The target was endoribonuclease YbeY from the Patescibacteria group: MNSLWEKLKNRVLGRKYDLSLFFLPEKEMRRLNSTYRKKDYPANVLSFPLSKTAGEILINSFYKRKVKASTYLFIHSLLHLKGLGHGKRMSETETRMLRAIYPERYEAIMKEFFVSE

The starting binder was a nanobody of 123 residues: QVQLVESGGGLVQPGGSLRLSCAASGRGFNKAAIVWVRQPPGKGLEWVSGIMAFTKVTVYADSVEGRFTIIRDNDKKMVYLQMTSLKTEDTAVYYCAKDSESSYNSLDGLDSEGQGTQVTVSS

Here is the predicted structure of the unmutated complex.
Amino acid sequence: MNSLWEKLKNRVLGRKYDLSLFFLPEKEMRRLNSTYRKKDYPANVLSFPLSKTAGEILINSFYKRKVKASTYLFIHSLLHLKGLGHGKRMSETETRMLRAIYPERYEAIMKEFFVSE
Amino acid sequence: QVQLVESGGGLVQPGGSLRLSCAASGRGFNKAAIVWVRQPPGKGLEWVSGIMAFTKVTVYADSVEGRFTIIRDNDKKMVYLQMTSLKTEDTAVYYCAKDSESSYNSLDGLDSEGQGTQVTVSS
């Protein structure tokens, strides 16, 4: 985990939270999205809370080298593991965190994912 | 804390098979993603395969995809690496490790505490 992602994880979930993360090919992300969410399209990210102190994140490997996009997906996943659902609180928190990292680009980054949710 | 010990290495001919074992003791195995890494002679560590604790999702390095299978048995606190169609390039010391939040199919932040198990693929 790079230094930025470690700081983000510690801020949202705490240092003692056990987080595991793999990048998976789009075909596998589609299969898992069908199995766990009953949706027939490749997920960008899937988050699985194991307990209050442990969770698993899977990110579509399409984003592995797209640093700004994958950072947004990581933030989104951390907030889901923290217990936030989709809605205004999630959107405002994501925006605040992403703006702090990418003050000029955060709106453009988020627009990439605004319609695919 | 989970403690991990590797075994099952040996000498095998090209095209052969081996099954490596990773035995866990202590606390936390059921929450830990486990990875296999290897160190070929005179080279650095190479990430091989990983398995998630809860979802059991597996991932493989391109060099071993289709030849290696990672298997997890939470009841026995074991992870296995089933290797088939072995090549001389697979010669290495193999380690299993807890994925401490940072694998990303990579070596960053892996905690390997074992001695490893030697796999030698030679005619």

Residues are numbered sequentially along each chain, without an antibody numbering scheme. Every structure here was predicted and every binding outcome inferred from those predictions, with nothing measured.

The site centred on the target's strands, which offered hydrophobic side chains such as F22, L24, F48, L50 and L58 alongside the acidic E56. Binder residues between M52 and V59 covered this surface, with A53, F54 and T55 hydrogen bonding to target E56. Binder residues between E101 and N105 reached target L19, L21 and F23 and the target's N-terminal end. Each mutant was made from the best design so far, the incumbent, and compared with it.

The mutant with Y to A at position 104 was predicted to bind the target better, and it became the incumbent. The tyrosine had lain against target M1, W5, L21 and F23, of which alanine kept only F23. Binder E101 also lost its salt bridge to target K9, but binder D99 and N105 gained packing against target F22 and F23, respectively. Removing the ring may have let the loop settle closer to the strand.

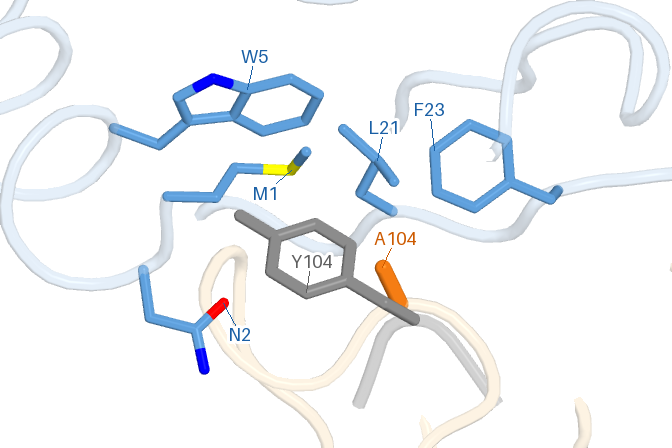
Y to A at binder position 104, with the old side chain gray, the new one orange, and target M1, N2, W5, L21 and F23 blue. Throughout, dashed lines are the polar contacts of just the one model drawn; only those that persist from model to model count as bonds in the text.

With M to D at position 52, predicted binding went down sharply. Methionine had rested on target S20, L21, F22 and E56, whereas the mutant could not be placed reliably on the target. A short, charged side chain was probably a poor fit between an aromatic ring and another acid.

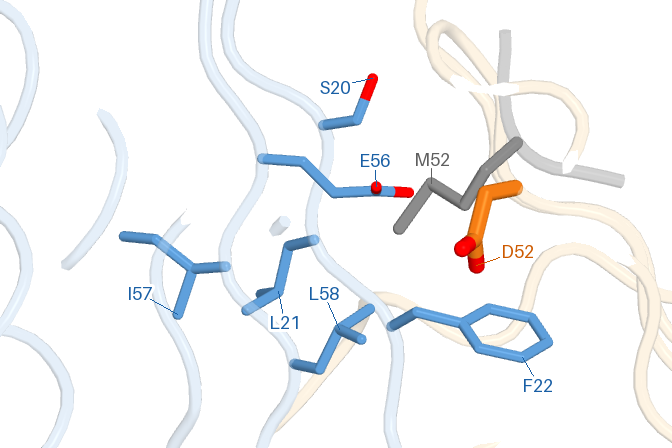
M to D at binder position 52, with target S20, L21, F22, E56, I57 and L58.

As a result of V to A at position 57, modelled affinity was gained, and the mutation was kept. Alanine held on to target L24 and L58 while giving up L32. Elsewhere, binder V35 met target F22 and binder F54 met target Y36, although binder V59 left target L24 and binder D99 left F22. The smaller side chain seems to have allowed its neighbours to repack.

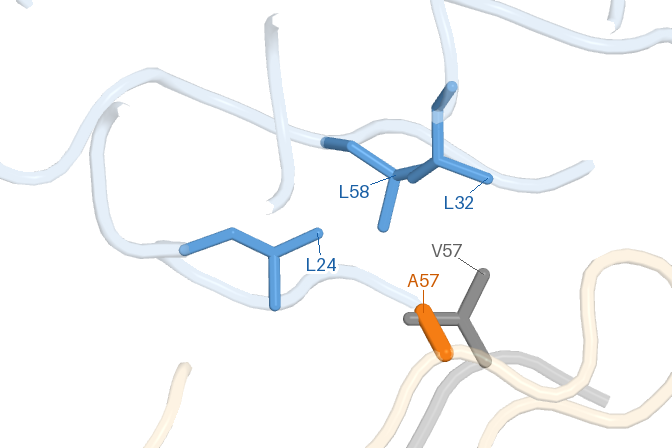
V to A at binder position 57, with target L24, L32 and L58.

Changing V to M at position 59 together with D to W at position 99 seemed to hurt predicted binding badly. Binder V59 had leaned on target F22, and D99 had only grazed target L21 and F22. No dependable arrangement of the complex emerged. Larger side chains may have crowded F22, but neither mutation could be blamed alone.

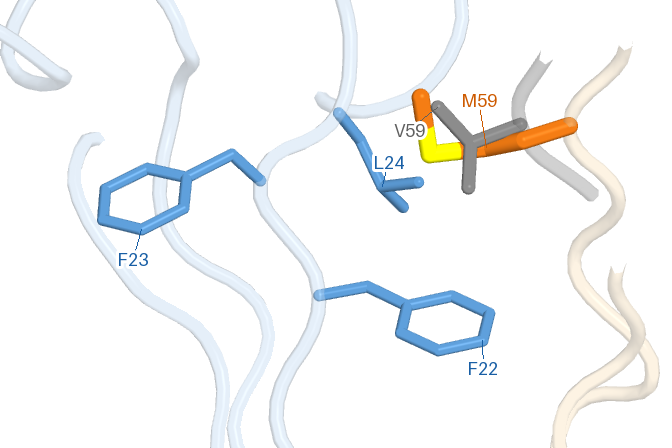
V to M at binder position 59, with target F22, F23 and L24.

The mutant with K to I at position 31 bound better in the prediction and took over as incumbent. Lysine had only skimmed the surface, whereas isoleucine packed against target D18, L50 and A54. A branched hydrocarbon probably suited the leucine and alanine better than a flexible, charged chain did, enough to outweigh the lost packing of binder E101 on target L19.

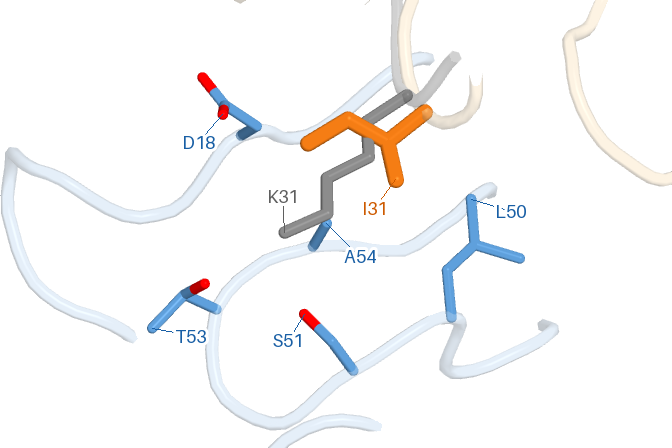
K to I at binder position 31, with target D18, L50, S51, T53 and A54.

With S to Y at position 100, computed binding fell steeply. Serine had brushed target L19, but tyrosine found no lasting partner, and binder V35 came away from target F22. The ring may have disturbed the loop, though these contact changes hardly explained so large a drop.

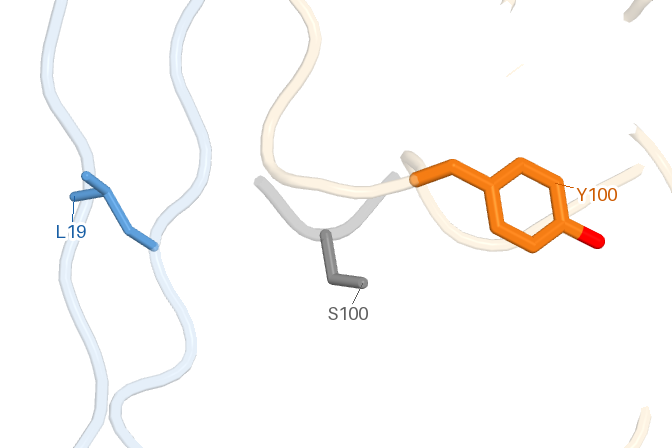
S to Y at binder position 100, with target L19.

After A to Y at position 53, predicted affinity was neither clearly gained nor lost, so the incumbent stayed. Both residues hydrogen bonded to target E56 through the backbone, and the ring added no contact. A backbone interaction can survive a large change of side chain.

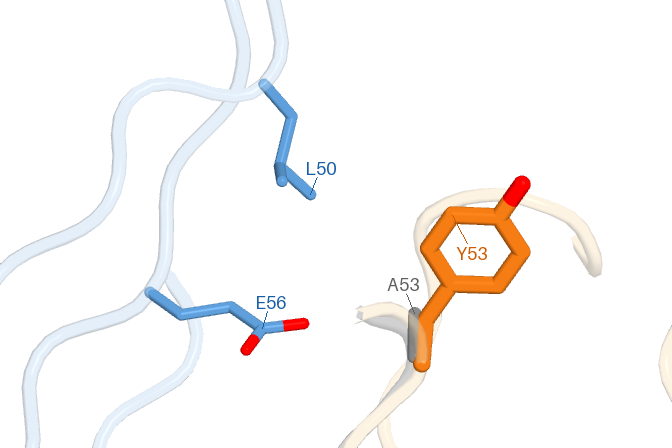
A to Y at binder position 53, with target L50 and E56.

The change of G to Y at position 50 appeared to do great harm to modelled binding. Glycine had sat just within reach of target F22, and with tyrosine the binder had no convincing placement. An aromatic ring can be a good partner for phenylalanine, but here there was probably no room for one.

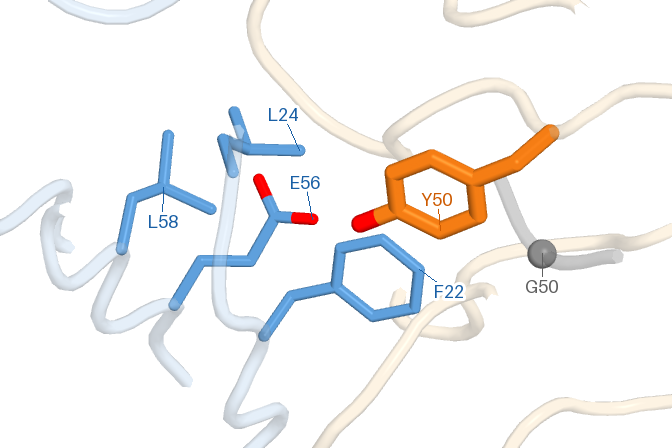
G to Y at binder position 50, with target F22, L24, E56 and L58.

The mutant with A to K at position 53 was predicted to bind far worse. The backbone hydrogen bond to target E56 remained, but lysine formed no salt bridge with that acid. Binder I31 lost target L50, while binder A33 and E101 picked up target F22 and L19. These shifts did not clearly account for the result. Since tyrosine had been tolerated, charge was a likelier cause than bulk.

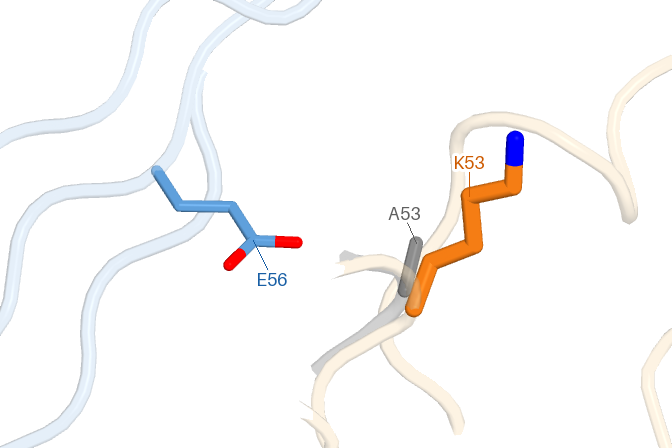
A to K at binder position 53, with target E56.

With V to F at position 35, expected binding dropped a long way. Valine had been in contact with target F22, and the phenylalanine mutant gave no trustworthy model of the complex. Both residues are hydrophobic, which suggested a problem of size or shape.

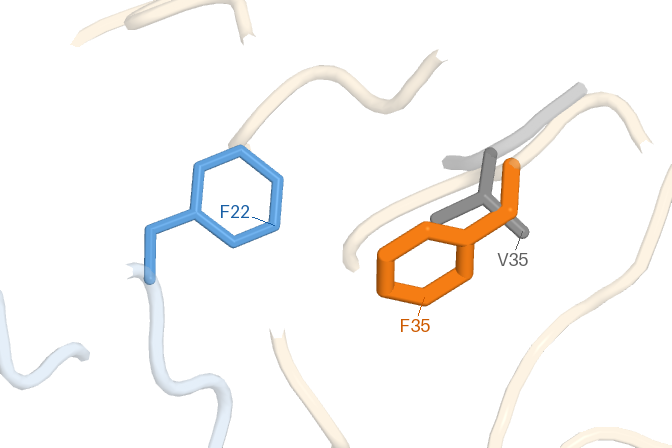
V to F at binder position 35, with target F22.

As a result of G to K at position 50 and A to V at position 104, much predicted affinity was lost. In the incumbent, G50 lightly touched target F22, while A104 lay against target F23 and shared a backbone hydrogen bond with target L21. The mutant's position on the target was too uncertain to assign contacts. The earlier tyrosine at position 50 made crowding there plausible, but the valine could have contributed too.

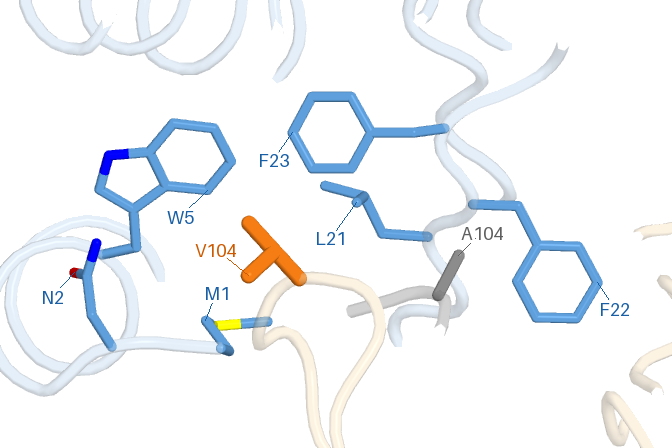
A to V at binder position 104, with the mutant laid onto the earlier design's pose beside target M1, N2, W5, L21, F22 and F23.

Changing A to G at position 104 along with L to V at position 107 seemed to help predicted binding, and both mutations were carried forward. Glycine only grazed target L21 and F23, giving up alanine's firmer contacts, and position 107 had no stable target contact before or after. However, binder D99 now hydrogen bonded to the backbone of target L21 and packed against F22, and binder V59 regained target L24. The loop may have seated itself better, though neither mutation was tested alone.

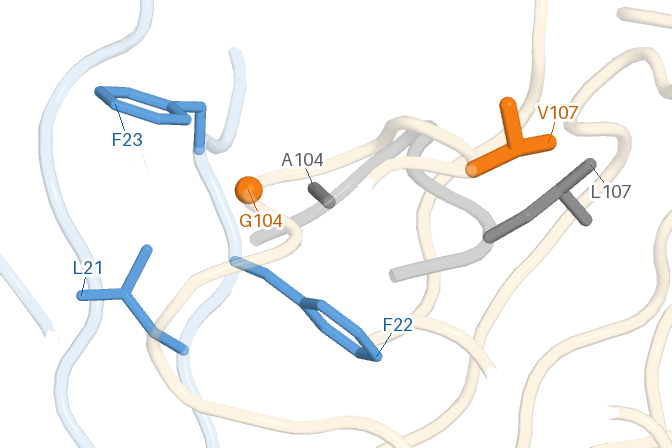
A to G at binder position 104 and L to V at position 107, with target L21, F22 and F23.

The mutant with I to F at position 51 and V to I at position 59 was computed to bind much worse. Position 51 lost its faint contact with target F22, and position 59 kept target L24 but let go of F22. Binder M52, T55 and D99 each gained an interaction, yet binder I31 parted from target D18, L50 and A54. The added bulk may have tilted the binder, with each mutation's share unknown.

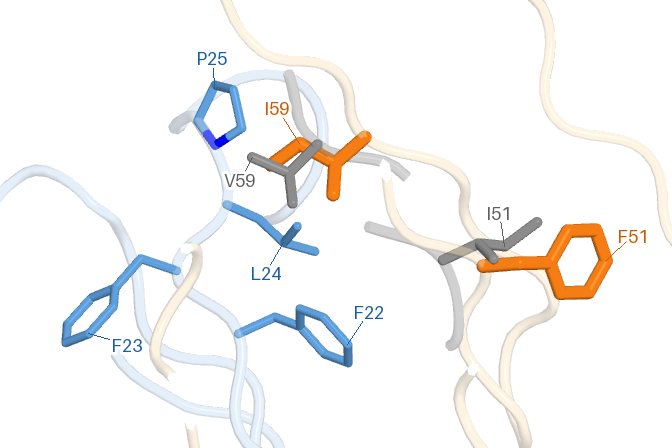
V to I at binder position 59 and I to F at position 51, with target F22, F23, L24 and P25.

With M to G at position 52, modelled binding went far down. Methionine had spanned target S20, L21, F22, E56 and L58, whereas glycine scarcely reached F22 and E56. Binder T55 lost its backbone hydrogen bond to target E56, and binder I31 lost target D18 and A54. New contacts from binder S102 to target M1 and L19 did not compensate. Taken with the aspartate mutant, this suggested that the long nonpolar side chain itself mattered.

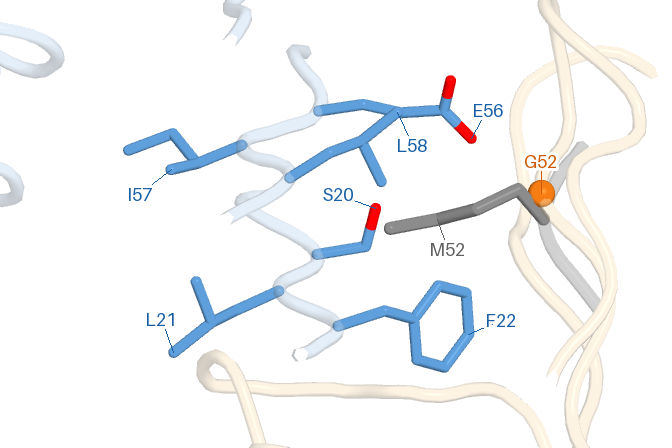
M to G at binder position 52, with target S20, L21, F22, E56, I57 and L58.

Following I to D at position 34, predicted affinity was lost. Both residues made only glancing contact with target F22, so the effect was probably indirect, perhaps from a charge unsettling the nanobody's own packing. Binder K98 lost a salt bridge with target D18, binder D99 its hydrogen bond to target L21, and binder I31 its contact with target L50. Binder S102 did gain a hydrogen bond to target L19.

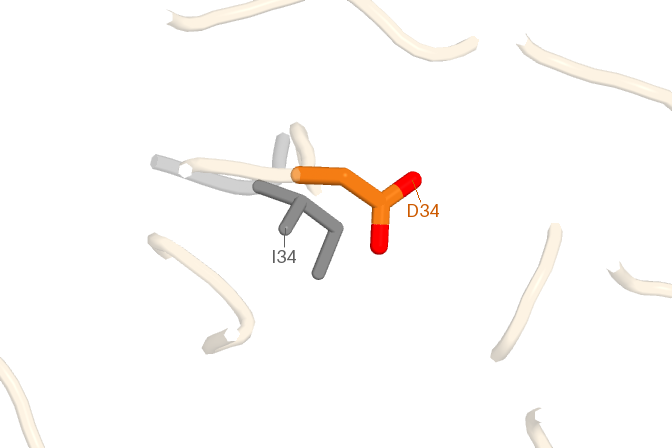
I to D at binder position 34, with no target residue near enough to be drawn.

The change of G to E at position 104 seemed to hurt computed binding. Glutamate reached target M1 and F23, and binder E101 also met M1, but binder D99 lost its hydrogen bond to the backbone of target L21. As with the original tyrosine, a larger residue here apparently made its own contacts at the expense of the loop's fit.

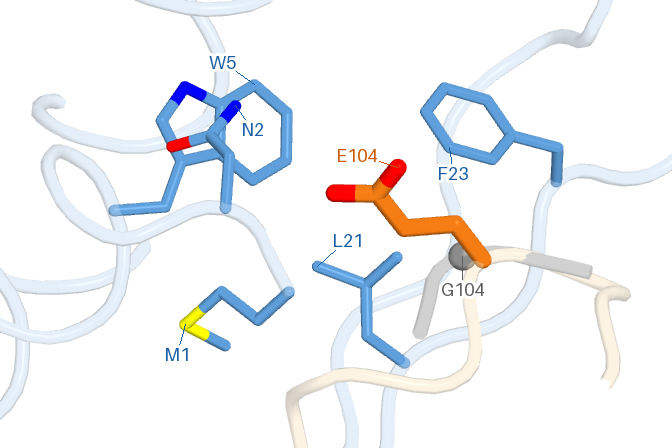
G to E at binder position 104, with target M1, N2, W5, L21 and F23.

The mutant with V to P at position 35 was expected to bind far worse. Where valine had rested against target F22, proline left no reliable complex to inspect. Proline lacks a backbone amide hydrogen and restricts the chain, so it may have distorted the strand supporting this contact.

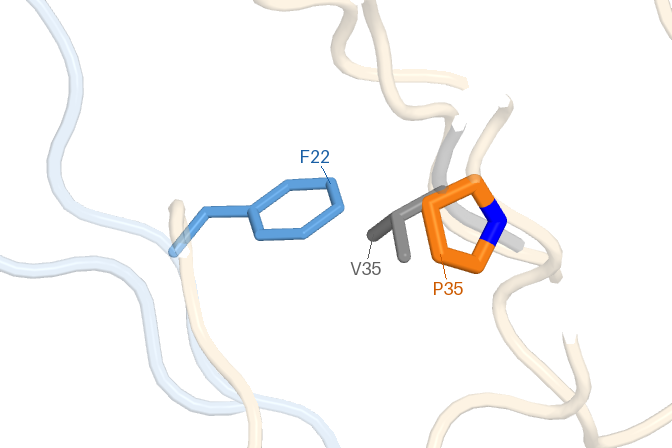
V to P at binder position 35, with target F22.

The best design overall carried K to I at position 31, V to A at position 57, Y to G at position 104 (by way of alanine) and L to V at position 107. It was predicted to bind far better than the start, with a confidently modelled interface.

Its sequence was: QVQLVESGGGLVQPGGSLRLSCAASGRGFNIAAIVWVRQPPGKGLEWVSGIMAFTKATVYADSVEGRFTIIRDNDKKMVYLQMTSLKTEDTAVYYCAKDSESSGNSVDGLDSEGQGTQVTVSS

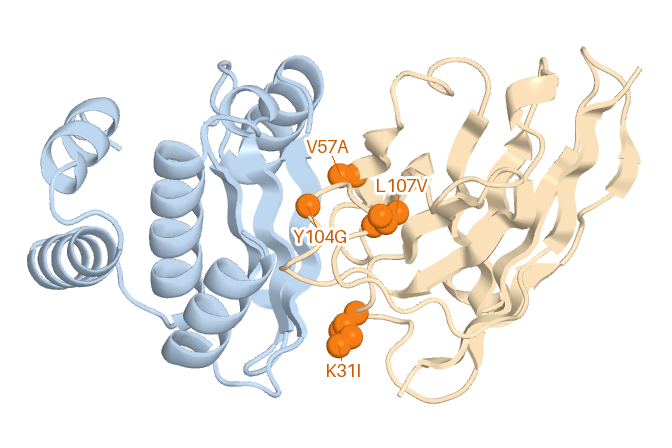
The whole final complex, with the target pale blue, the binder pale orange and the side chains that differ from the start as orange spheres.

Taken together, the predictions favored a close, mostly nonpolar fit around target F22, supplied by binder A33, V35, M52 and V59. Methionine was preferred at position 52, valine at 35 and glycine at nearby 50. On the flanks, the models favored hydrophobic I31 against target L50 and A54, and small A57 against target L24 and L58, while binder F54 covered target Y36, F48 and L50.

Polar contacts completed the favored interface. The backbone of binder residues 53 to 55 held target E56, binder K98 paired with target D18, and binder D99, E101 and N105 hydrogen bonded to the target backbone at L21, L19 and F23. That binder loop did best with a very small residue at position 104.

The predictions argued against added bulk around target F22, and against aspartate at binder position 34 or 52, glycine at 52, proline at 35, lysine at 53 and tyrosine at 100. At positions 57 and 104, they favored side chains that touched less of the target themselves and apparently left their neighbours room to fit.